# Reading a Charged, Aromatic Surface: An Antibody Fv on a Bacterial NIL Domain

Let's begin with the chemistry. Our target is a NIL domain-containing protein from bacteria, and the site is a mixed one. Acids (E13, D26, D28, D54) sit among bases (R22, K25, R58), with the aromatic rings of F27 and W62 close by. A binder has to pair charges of both signs and still find something greasy to pack against.

Our binder is an antibody Fv, with a heavy chain (HC) and a light chain (LC). Residues are numbered straight along each chain, not by an antibody scheme. Nobody measured binding here: the structures and the outcomes alike came from a prediction model.

Target: MARMRVRLTFPSELVQQPIIYRLVKDFDIVPNIRRADVRADHGWMVLELEAAEDGLERGVAWLKTQGVTVDPIERDVVLP

Starting design, HC then LC: VH: QVQLQESGAEVMKPGASVKISCKATGYTYTNLIMEWVKQRPGHGLEWIGEIKLQKGTTYYNEKFKGKATFTADTSSNTAYMQLSSLTSEDSAVYYCARNSGLGFYWGQGTTLTVSS VL: DIELTQSPATLSVTPGDSVSLSCRASQSVYRNLHWYQQKSHESPRLLIKYISQLESGIPSRFSGSGSGTDFTLSINSVETEDFGMYFCQQTLSDPTTFGGGTKLEIK

A model of the two together, with the target as the first chain:
């Protein structure tokens, strides 16, 4: 099991897609929402993701393919 | 490496019930969701529903509520589908499957024939 | 439920031809659309996932394109082993659904 913290940014066409549901169901990822601001025409979230390392890798790749911007958050400086 | 192995073909009489099994081997992720799909000539592929093996929770396509019942044995990583009150409309090939971002896996199919 | 409509129902071609198969969704499935090949008495074989990602072991003559509601599977220079049924599948929402299929047959 591995863990990562990411900032996701959604363009307007993706705000309505059930991204969090798909991450759980299709990638066996356990998300923990740390911060979010989701509006009708854009949004972002800071998530902590826990899954098998391969599942995290595939889930992040899938997010990028969908058009979500994924920015990893550095862990070495701050405790989670 | 992941394999979904279904039970063998069945020939049943109308009104009977049948239970089809699907055993997963080589699946390394914690939460296996097993899906079931019906295929008849001329009707294509129809998703019947799914079961989360670890929790036992189910979700059924409305078209199959009352026809199909899912159960699971987590110790053997095996899912079961029971079809009740069989009619000729239930004659089909039934697949178990897992179609997700972690992989697309299908059983070999179980042929069910319902005839008098 | 999201309905997937495939066309044509049957496509007759000579080996070496290039073909395109269509799948249309009743509402947007975003990029959650997959393509399968199925030969007689076999389970479906995944060709392409998430519109355009070629599955490992699938020949590069297969490709996928499209977005939202309109999707295309292309086969460049059809080979004799390519004849059979082709299905699209959406996995955006439950129940997940399949198209009615396109039969690719020898002319």
């Amino acid at each position: 099991m591995a863990r990562m913290r990411v900032r996701l940014t959604f363009p307007s066409e993706l705000v309505q897609q059930p991204i969090i549901y798909r991450l759980v169901k299709d990638f066996d990822i356990v998300p923990n929402i740390r911060r979010a601001d989701v509006r009708a025409d854009h949004g972002w979230m800071v998530l902590e993701l826990e899954a098998a390392e391969d599942g995290l890798e595939r889930g992040v790749a899938w997010l990028k393919t969908q058009g979500v911007t994924v920015d990893p958050i550095e862990r070495d400086v701050v405790l989670p | 490496q992941v394999q979904l192995q279904e039970s063998g073909a069945e020939v049943m009489k109308p009104g009977a019930s049948v239970k089809i099994s699907c055993k997963a081997t080589g699946y390394t992720y914690t939460n296996l969701i097993m899906e079931w799909v019906k295929q008849r000539p001329g009707h294509g592929l129809e998703w019947i529903g799914e079961i989360k093996l670890q929790k036992g929770t189910t979700y059924y396509n409305e078209k199959f509520k009352g026809k199909a019942t899912f159960t699971a044995d987590t110790s053997s990583n095996t899912a079961y589908m029971q079809l009740s009150s069989l009619t000729s409309e239930d004659s089909a090939v039934y697949y178990c499957a897992r179609n997700s971002g972690l992989g697309f896996y299908w059983g070999q199919g179980t042929t069910l024939t319902v005839s008098s | 439920d999201i309905e997937l409509t495939q066309s044509p129902a049957t496509l007759s071609v000579t080996p070496g031809d290039s073909v395109s198969l269509s799948c249309r969704a009743s509402q947007s499935v975003y990029r959650n659309l997959h393509w399968y090949q199925q030969k007689s008495h076999e389970s479906p074989r995944l060709l392409i996932k998430y519109i355009s990602q070629l599955e490992s072991g699938i020949p590069s003559r297969f490709s996928g394109s499209g977005s939202g509601t309109d999707f295309t599977l292309s086969i460049n220079s059809v080979e004799t082993e390519d004849f059979g049924m082709y299905f699209c599948q959406q996995t955006l929402s439950d129940p997940t659904t399949f198209g009615g299929g396109t039969k690719l047959e020898i002319k």

In the starting model, the HC covered target residues K25 to D28, with HC E50 in a salt bridge to K25 and the third HC loop, CDR-H3, lying along D26 and F27. The LC covered Q17, Y21 and W62. Each design below was built on the best design so far and compared with it.

## CDR-H3 at D26, CDR-L1 at Q17

We start in CDR-H3, with the mutation HC G101S. Predicted binding was much weaker, so the starting design stayed the best so far. G101 had paired backbone to backbone with target D26. With serine there, the model could not settle on a pose. Perhaps even a small added side chain disturbed that close backbone contact, given the loop's shape at the time.

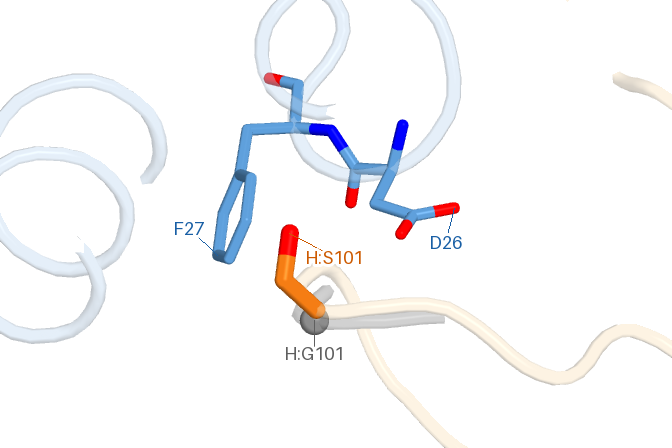
HC G101S near target D26 and F27, with the old side chain in gray, the new one in orange and the target's residues in blue, laid onto the earlier design's pose. These views use one predicted model apiece and draw its polar contacts as dashes; the discussion ignores those that don't recur across predictions.

Across to CDR-L1, and LC N32G. Predicted binding was weaker, and the mutation was dropped. The N32 side chain had hydrogen-bonded to target Q17, while glycine, with no side chain to offer, kept no steady contact. Losing that polar partner is a likely reason.

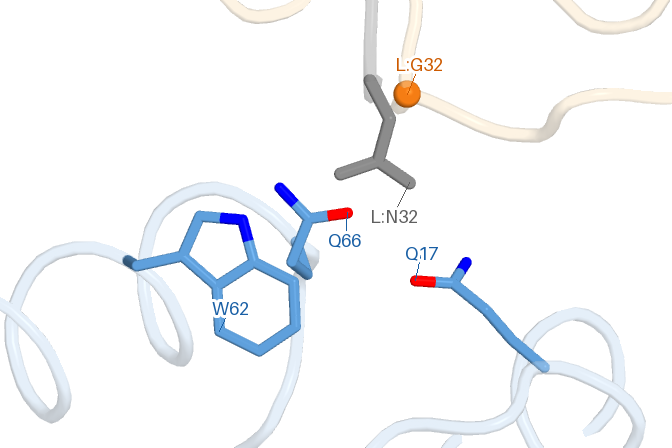
LC N32G near target Q17, W62 and Q66.

The same position then took isoleucine, LC N32I. Predicted binding was much weaker, and asparagine stayed. Isoleucine fills space but cannot hydrogen-bond through its side chain, which may be why it suited polar Q17 poorly. The model gave no trustworthy pose, so any new contacts are unknown.

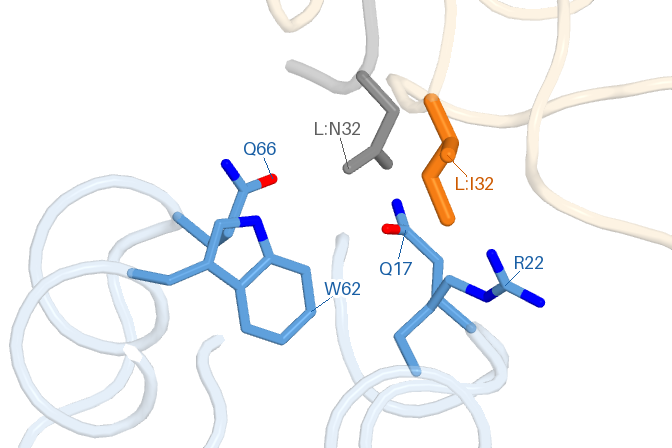
LC N32I near target Q17, R22, W62 and Q66.

Another design combined HC Y29S, HC K52R and LC N32D. Predicted binding was much weaker, and none of the three was kept. Y29, in CDR-H1, had packed on target A52 and hydrogen-bonded to D54. K52, in CDR-H2, had made no steady contact, and LC N32 had held Q17. Serine's loss of the aromatic ring may have hurt, but the mutations came together and the pose was unreliable, so the blame can't be assigned.

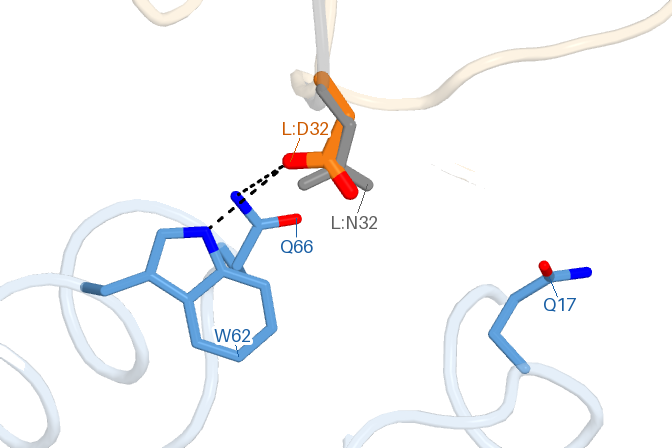
LC N32D, one of three mutations in this design, near target Q17, W62 and Q66.

Back to CDR-H3 for HC G101M. Predicted binding was much weaker, and glycine stayed. The long methionine replaced a residue whose only listed contact was the backbone pairing with D26. As with serine, an added side chain may not have fitted that arrangement, though no dependable pose came out to show it.

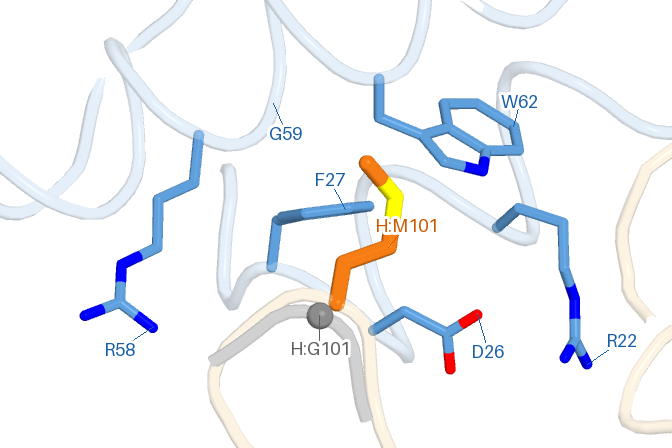
HC G101M near target D26, F27, R58 and W62, laid onto the earlier design's pose.

## CDR-L3 beside R22

Now the third LC loop, and LC L92S. Predicted binding was stronger, so S92 was carried forward. Leucine had packed on target Q17 and P18. Serine gave that up and made only slight contact with R22, but its neighbor LC D94 gained a salt bridge with R22. A small polar residue may simply sit more easily beside that charged arginine.

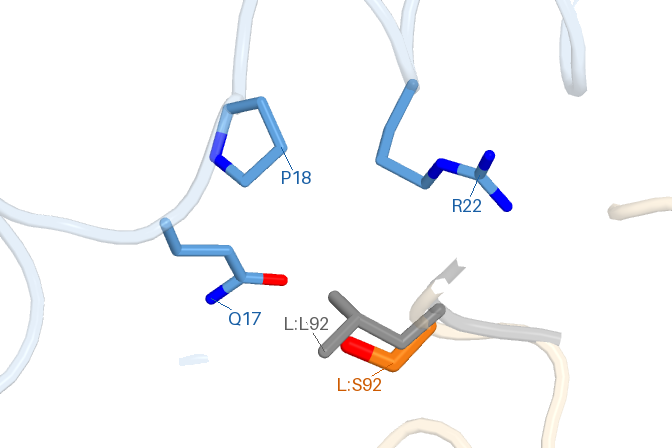
LC L92S near target Q17, P18 and R22.

## Both chains together

With S92 in place, a design brought in HC G101F, HC G103E and LC Y30E. Predicted binding was much weaker, and the best design so far was unchanged. F101 packed on target D26 and F27 but lost the backbone pairing, E103 made no steady contact, and E30 still packed on Q17. The pose shifted too: HC K52 gained a salt bridge with D28, while HC Y29 let go of A52 and D54. The contacts show gains as well as losses, and don't tell us which mutation did the harm.

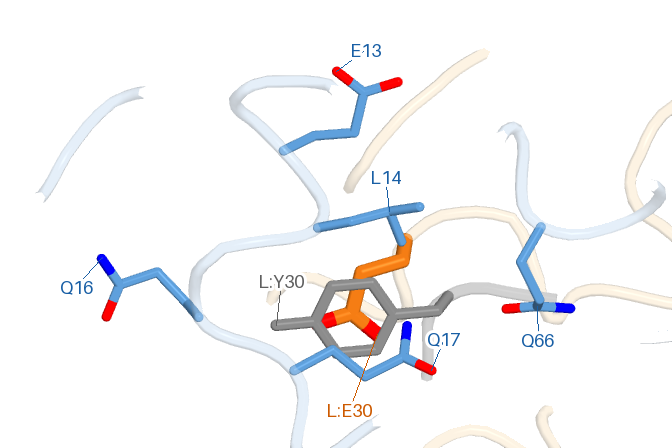
LC Y30E, one of three mutations in this design, near target E13, L14, Q17 and Q66.

The next trio was HC T30N, HC E50Q and LC N32Y. Predicted binding was weaker, and all three were set aside. N30 lost the backbone hydrogen bond to target D28. Q50 kept only a slight contact with K25, where E50 had made a salt bridge. Y32 traded hydrogen bonds to Q17, W62 and Q66 for packing on P18, R22 and W62. Glutamine has no charge to pair with lysine, which plausibly contributed, but the pose moved and the three effects can't be separated.

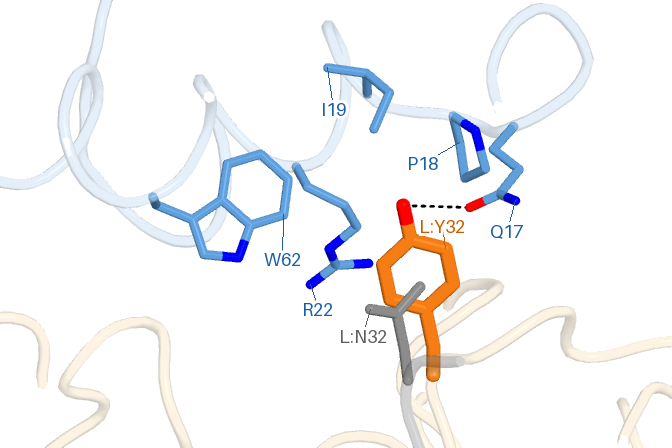
LC N32Y, one of three mutations in this design, near target Q17, P18, R22 and W62, with the old binder laid onto the new pose.

Then came HC G101W, HC G103D and LC Y30A. Predicted binding was weaker, and the best design so far held its place. W101 hydrogen-bonded to target D26 and packed on D26, F27 and W62, replacing the backbone pairing. D103 made no steady contact, and A30 still touched Q17. HC Y29 moved from A52 and D54 to R58. So a large aromatic ring found plenty to touch, yet the whole was predicted to bind less well, and the contacts don't say why.

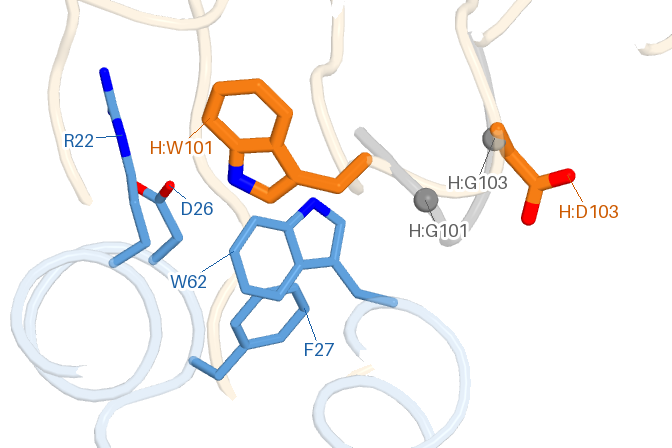
HC G101W and HC G103D near target R22, D26, F27 and W62, with the old binder laid onto the new pose.

Another trio covered HC L53I, HC S100D and HC G101I. Predicted binding was stronger, and all three were carried forward. S100 had hydrogen-bonded to the backbone of target D26; D100 instead formed a salt bridge with R58. I101 gave up the backbone pairing and packed on R58, A61, W62 and T65. HC T30 moved from D28 to A52 and D54. Opposite charge at R58 and a greasy side chain by W62 are the likely sources of the gain. Position 53 made no steady contact before or after, but the trio was never split to prove its share.

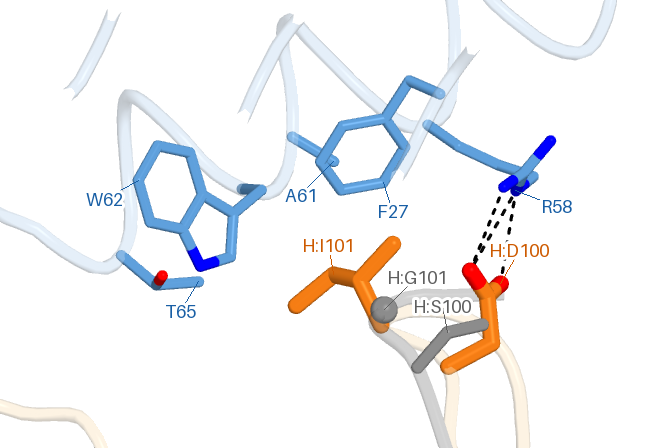
HC S100D and HC G101I near target F27, R58, A61, W62 and T65, with the old binder laid onto the new pose.

## Around W62 and R58

In CDR-L2 we turn to LC Y50F. Predicted binding was weaker, and tyrosine stayed. Both side chains packed on target W62 and T65, so the listed contacts don't explain the drop. The only chemical difference is tyrosine's hydroxyl, which may have helped in a way the list doesn't capture.

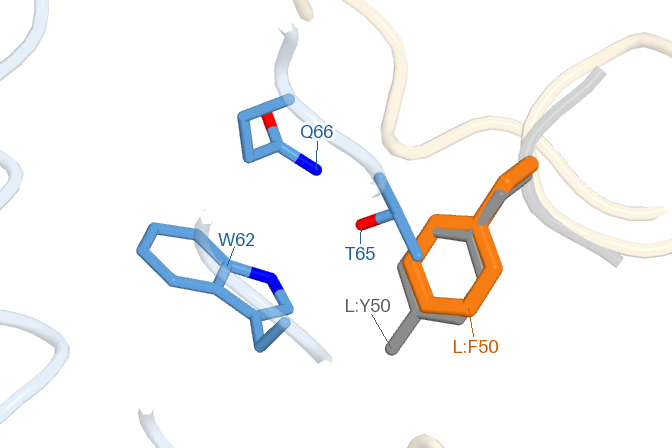
LC Y50F near target W62, T65 and Q66.

In CDR-H3, the mutation was HC N99S. Predicted binding was much weaker, and asparagine was retained. N99 had no steady target contact of its own. With S99, however, HC D100 lost its salt bridge with R58 and HC I101 lost its packing on T65. N99 may help hold the loop so that its neighbors can reach the target.

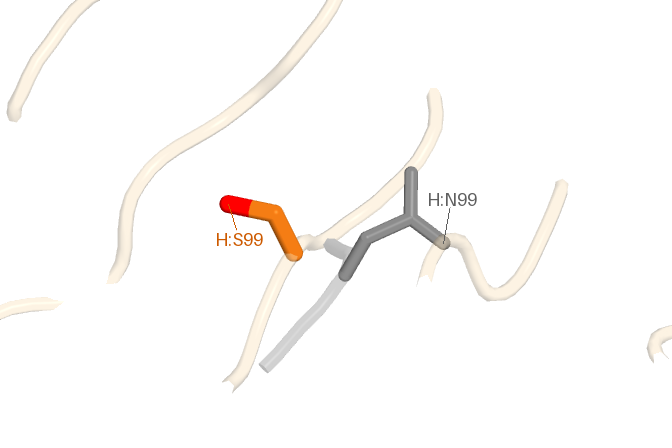
HC N99S in CDR-H3, with no target residue close enough to be drawn.

One position along was HC D100S, which tested the aspartate alone. Predicted binding was much weaker, and D100 stayed. Serine carries no charge, so it could not keep the salt bridge with target R58. That loss is the natural suspect, although the model offered no reliable pose for the variant.

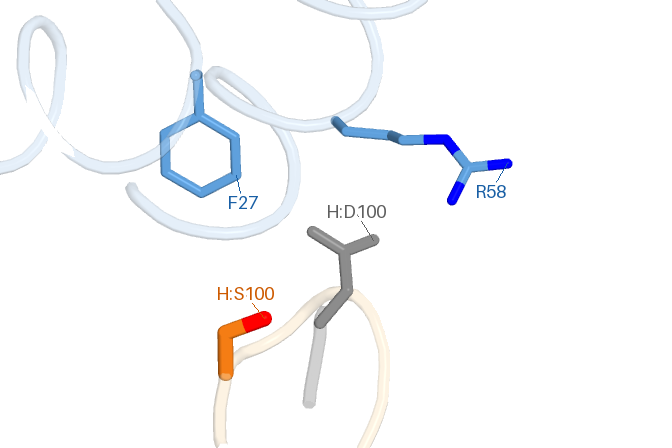
HC D100S near target F27 and R58.

## From E13 across to D54

On the LC side, in CDR-L1, came LC R31S. Predicted binding was much weaker, and arginine stayed. R31 had formed a salt bridge with target E13 and packed on Q66. S31 hydrogen-bonded to Q66 and to the backbone of T65, but those bonds apparently did not make up for the lost charge pairing.

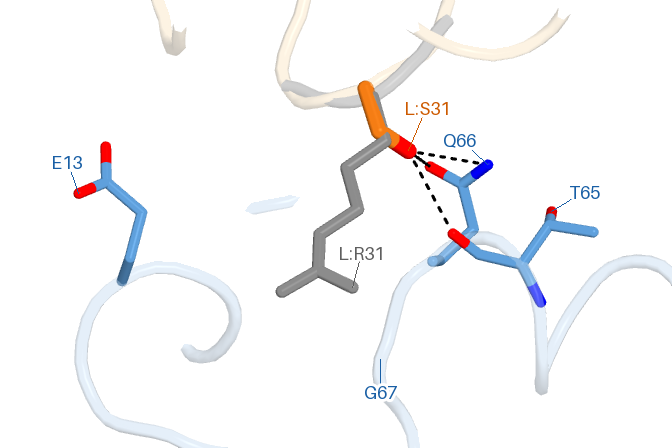
LC R31S near target E13, T65, Q66 and G67.

A design spanning both chains carried HC Y29W, HC K55A and LC N32Y. Predicted binding was much weaker, and none was adopted. Y29 had packed on target D54 and R58, K55 had made a salt bridge with D28, and LC N32 had hydrogen-bonded to W62 and Q66. Alanine cannot replace lysine's charge, which may be part of the story. With three mutations and no dependable pose, it stays only a part.

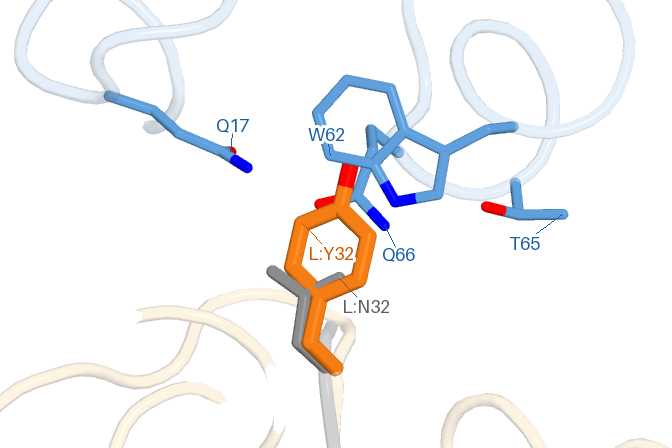
LC N32Y, one of three mutations in this design, near target Q17, W62, T65 and Q66, laid onto the earlier design's pose.

Next, HC T30I, HC Y59F and LC T91I. Predicted binding was much weaker, and the best design so far remained as it was. T30 had packed on target A52 and hydrogen-bonded to D54 through both side chain and backbone. Y59 had packed on K25, and LC T91 had made slight contact with R22. Isoleucine's side chain cannot hydrogen-bond to D54, a plausible cost, but again the trio hides each share.

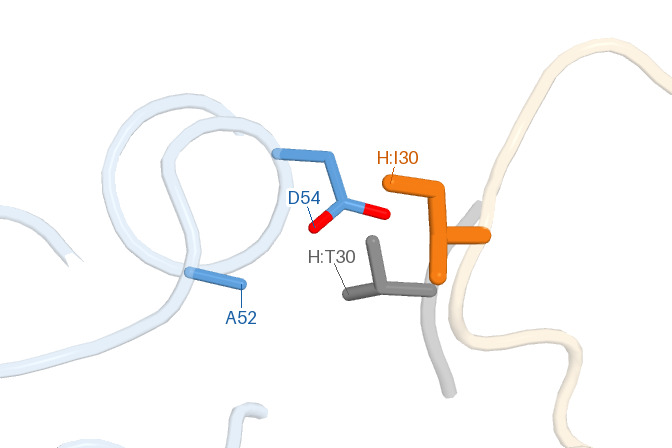
HC T30I, one of three mutations in this design, near target A52 and D54.

## The far end of CDR-H3

Here the mutation was HC G103V. Predicted binding was stronger, and V103 joined the best design so far. Neither glycine nor valine steadily touched the target. Elsewhere, HC L102 gained packing on target R22 and D26, and HC K55 on D28, while HC I101 lost A61. Valine is less flexible than glycine, so it may have steadied the loop, but the contacts show this only indirectly.

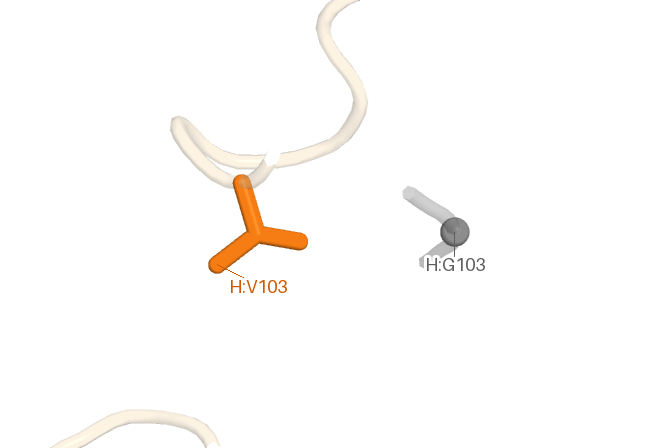
HC G103V in CDR-H3, with the old binder laid onto the new pose and no target residue close enough to be drawn.

## The whole interface

That design, with LC S92 and HC I53, D100, I101 and V103, finished as the overall best. Its predicted binding was much stronger than the starting design's, and its modelled interface was confident.

Best design, HC then LC: VH: QVQLQESGAEVMKPGASVKISCKATGYTYTNLIMEWVKQRPGHGLEWIGEIKIQKGTTYYNEKFKGKATFTADTSSNTAYMQLSSLTSEDSAVYYCARNDILVFYWGQGTTLTVSS VL: DIELTQSPATLSVTPGDSVSLSCRASQSVYRNLHWYQQKSHESPRLLIKYISQLESGIPSRFSGSGSGTDFTLSINSVETEDFGMYFCQQTSSDPTTFGGGTKLEIK

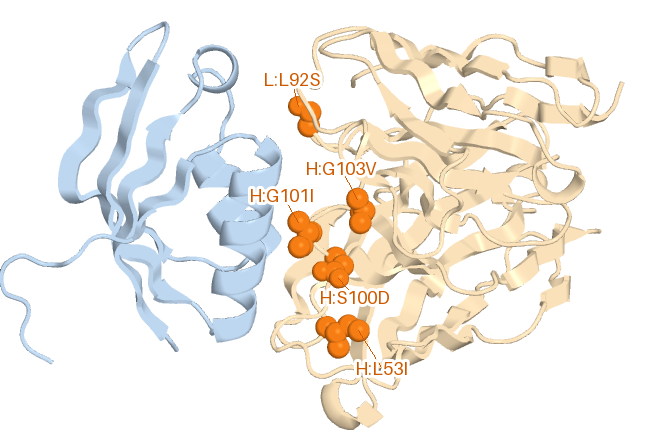
The whole final complex, with the target in pale blue, the binder in pale orange and the side chains that differ from the start as orange spheres.

So what does this target want? The predictions favor matched charges: an acid at HC 100 for R58, and an arginine at LC 31 for E13. Each lost much when changed alone to serine. Acid at HC 50 for K25 and lysine at HC 55 for D28 look sensible too, but were tested only in groups.

At HC 101, the predictions favor isoleucine packed near W62 when D100 sits beside it. Serine and methionine alone did badly in the earlier loop, and phenylalanine and tryptophan fell short in groups, so greasy bulk by itself is no recipe.

In the LC, they favor asparagine at 32, where glycine and isoleucine each weakened the prediction; tyrosine at 50, packed on W62; and small, polar serine at 92, beside R22. In CDR-H1, keeping Y29 and T30 near D54 and R58 is the cautious choice, since their replacements were never tried alone.

Finally, respect residues that touch nothing. HC N99 and V103 made no steady contact, yet changes at both positions moved the prediction. Avoid judging a mutation by its own contacts alone: what it does to its neighbors may matter as much.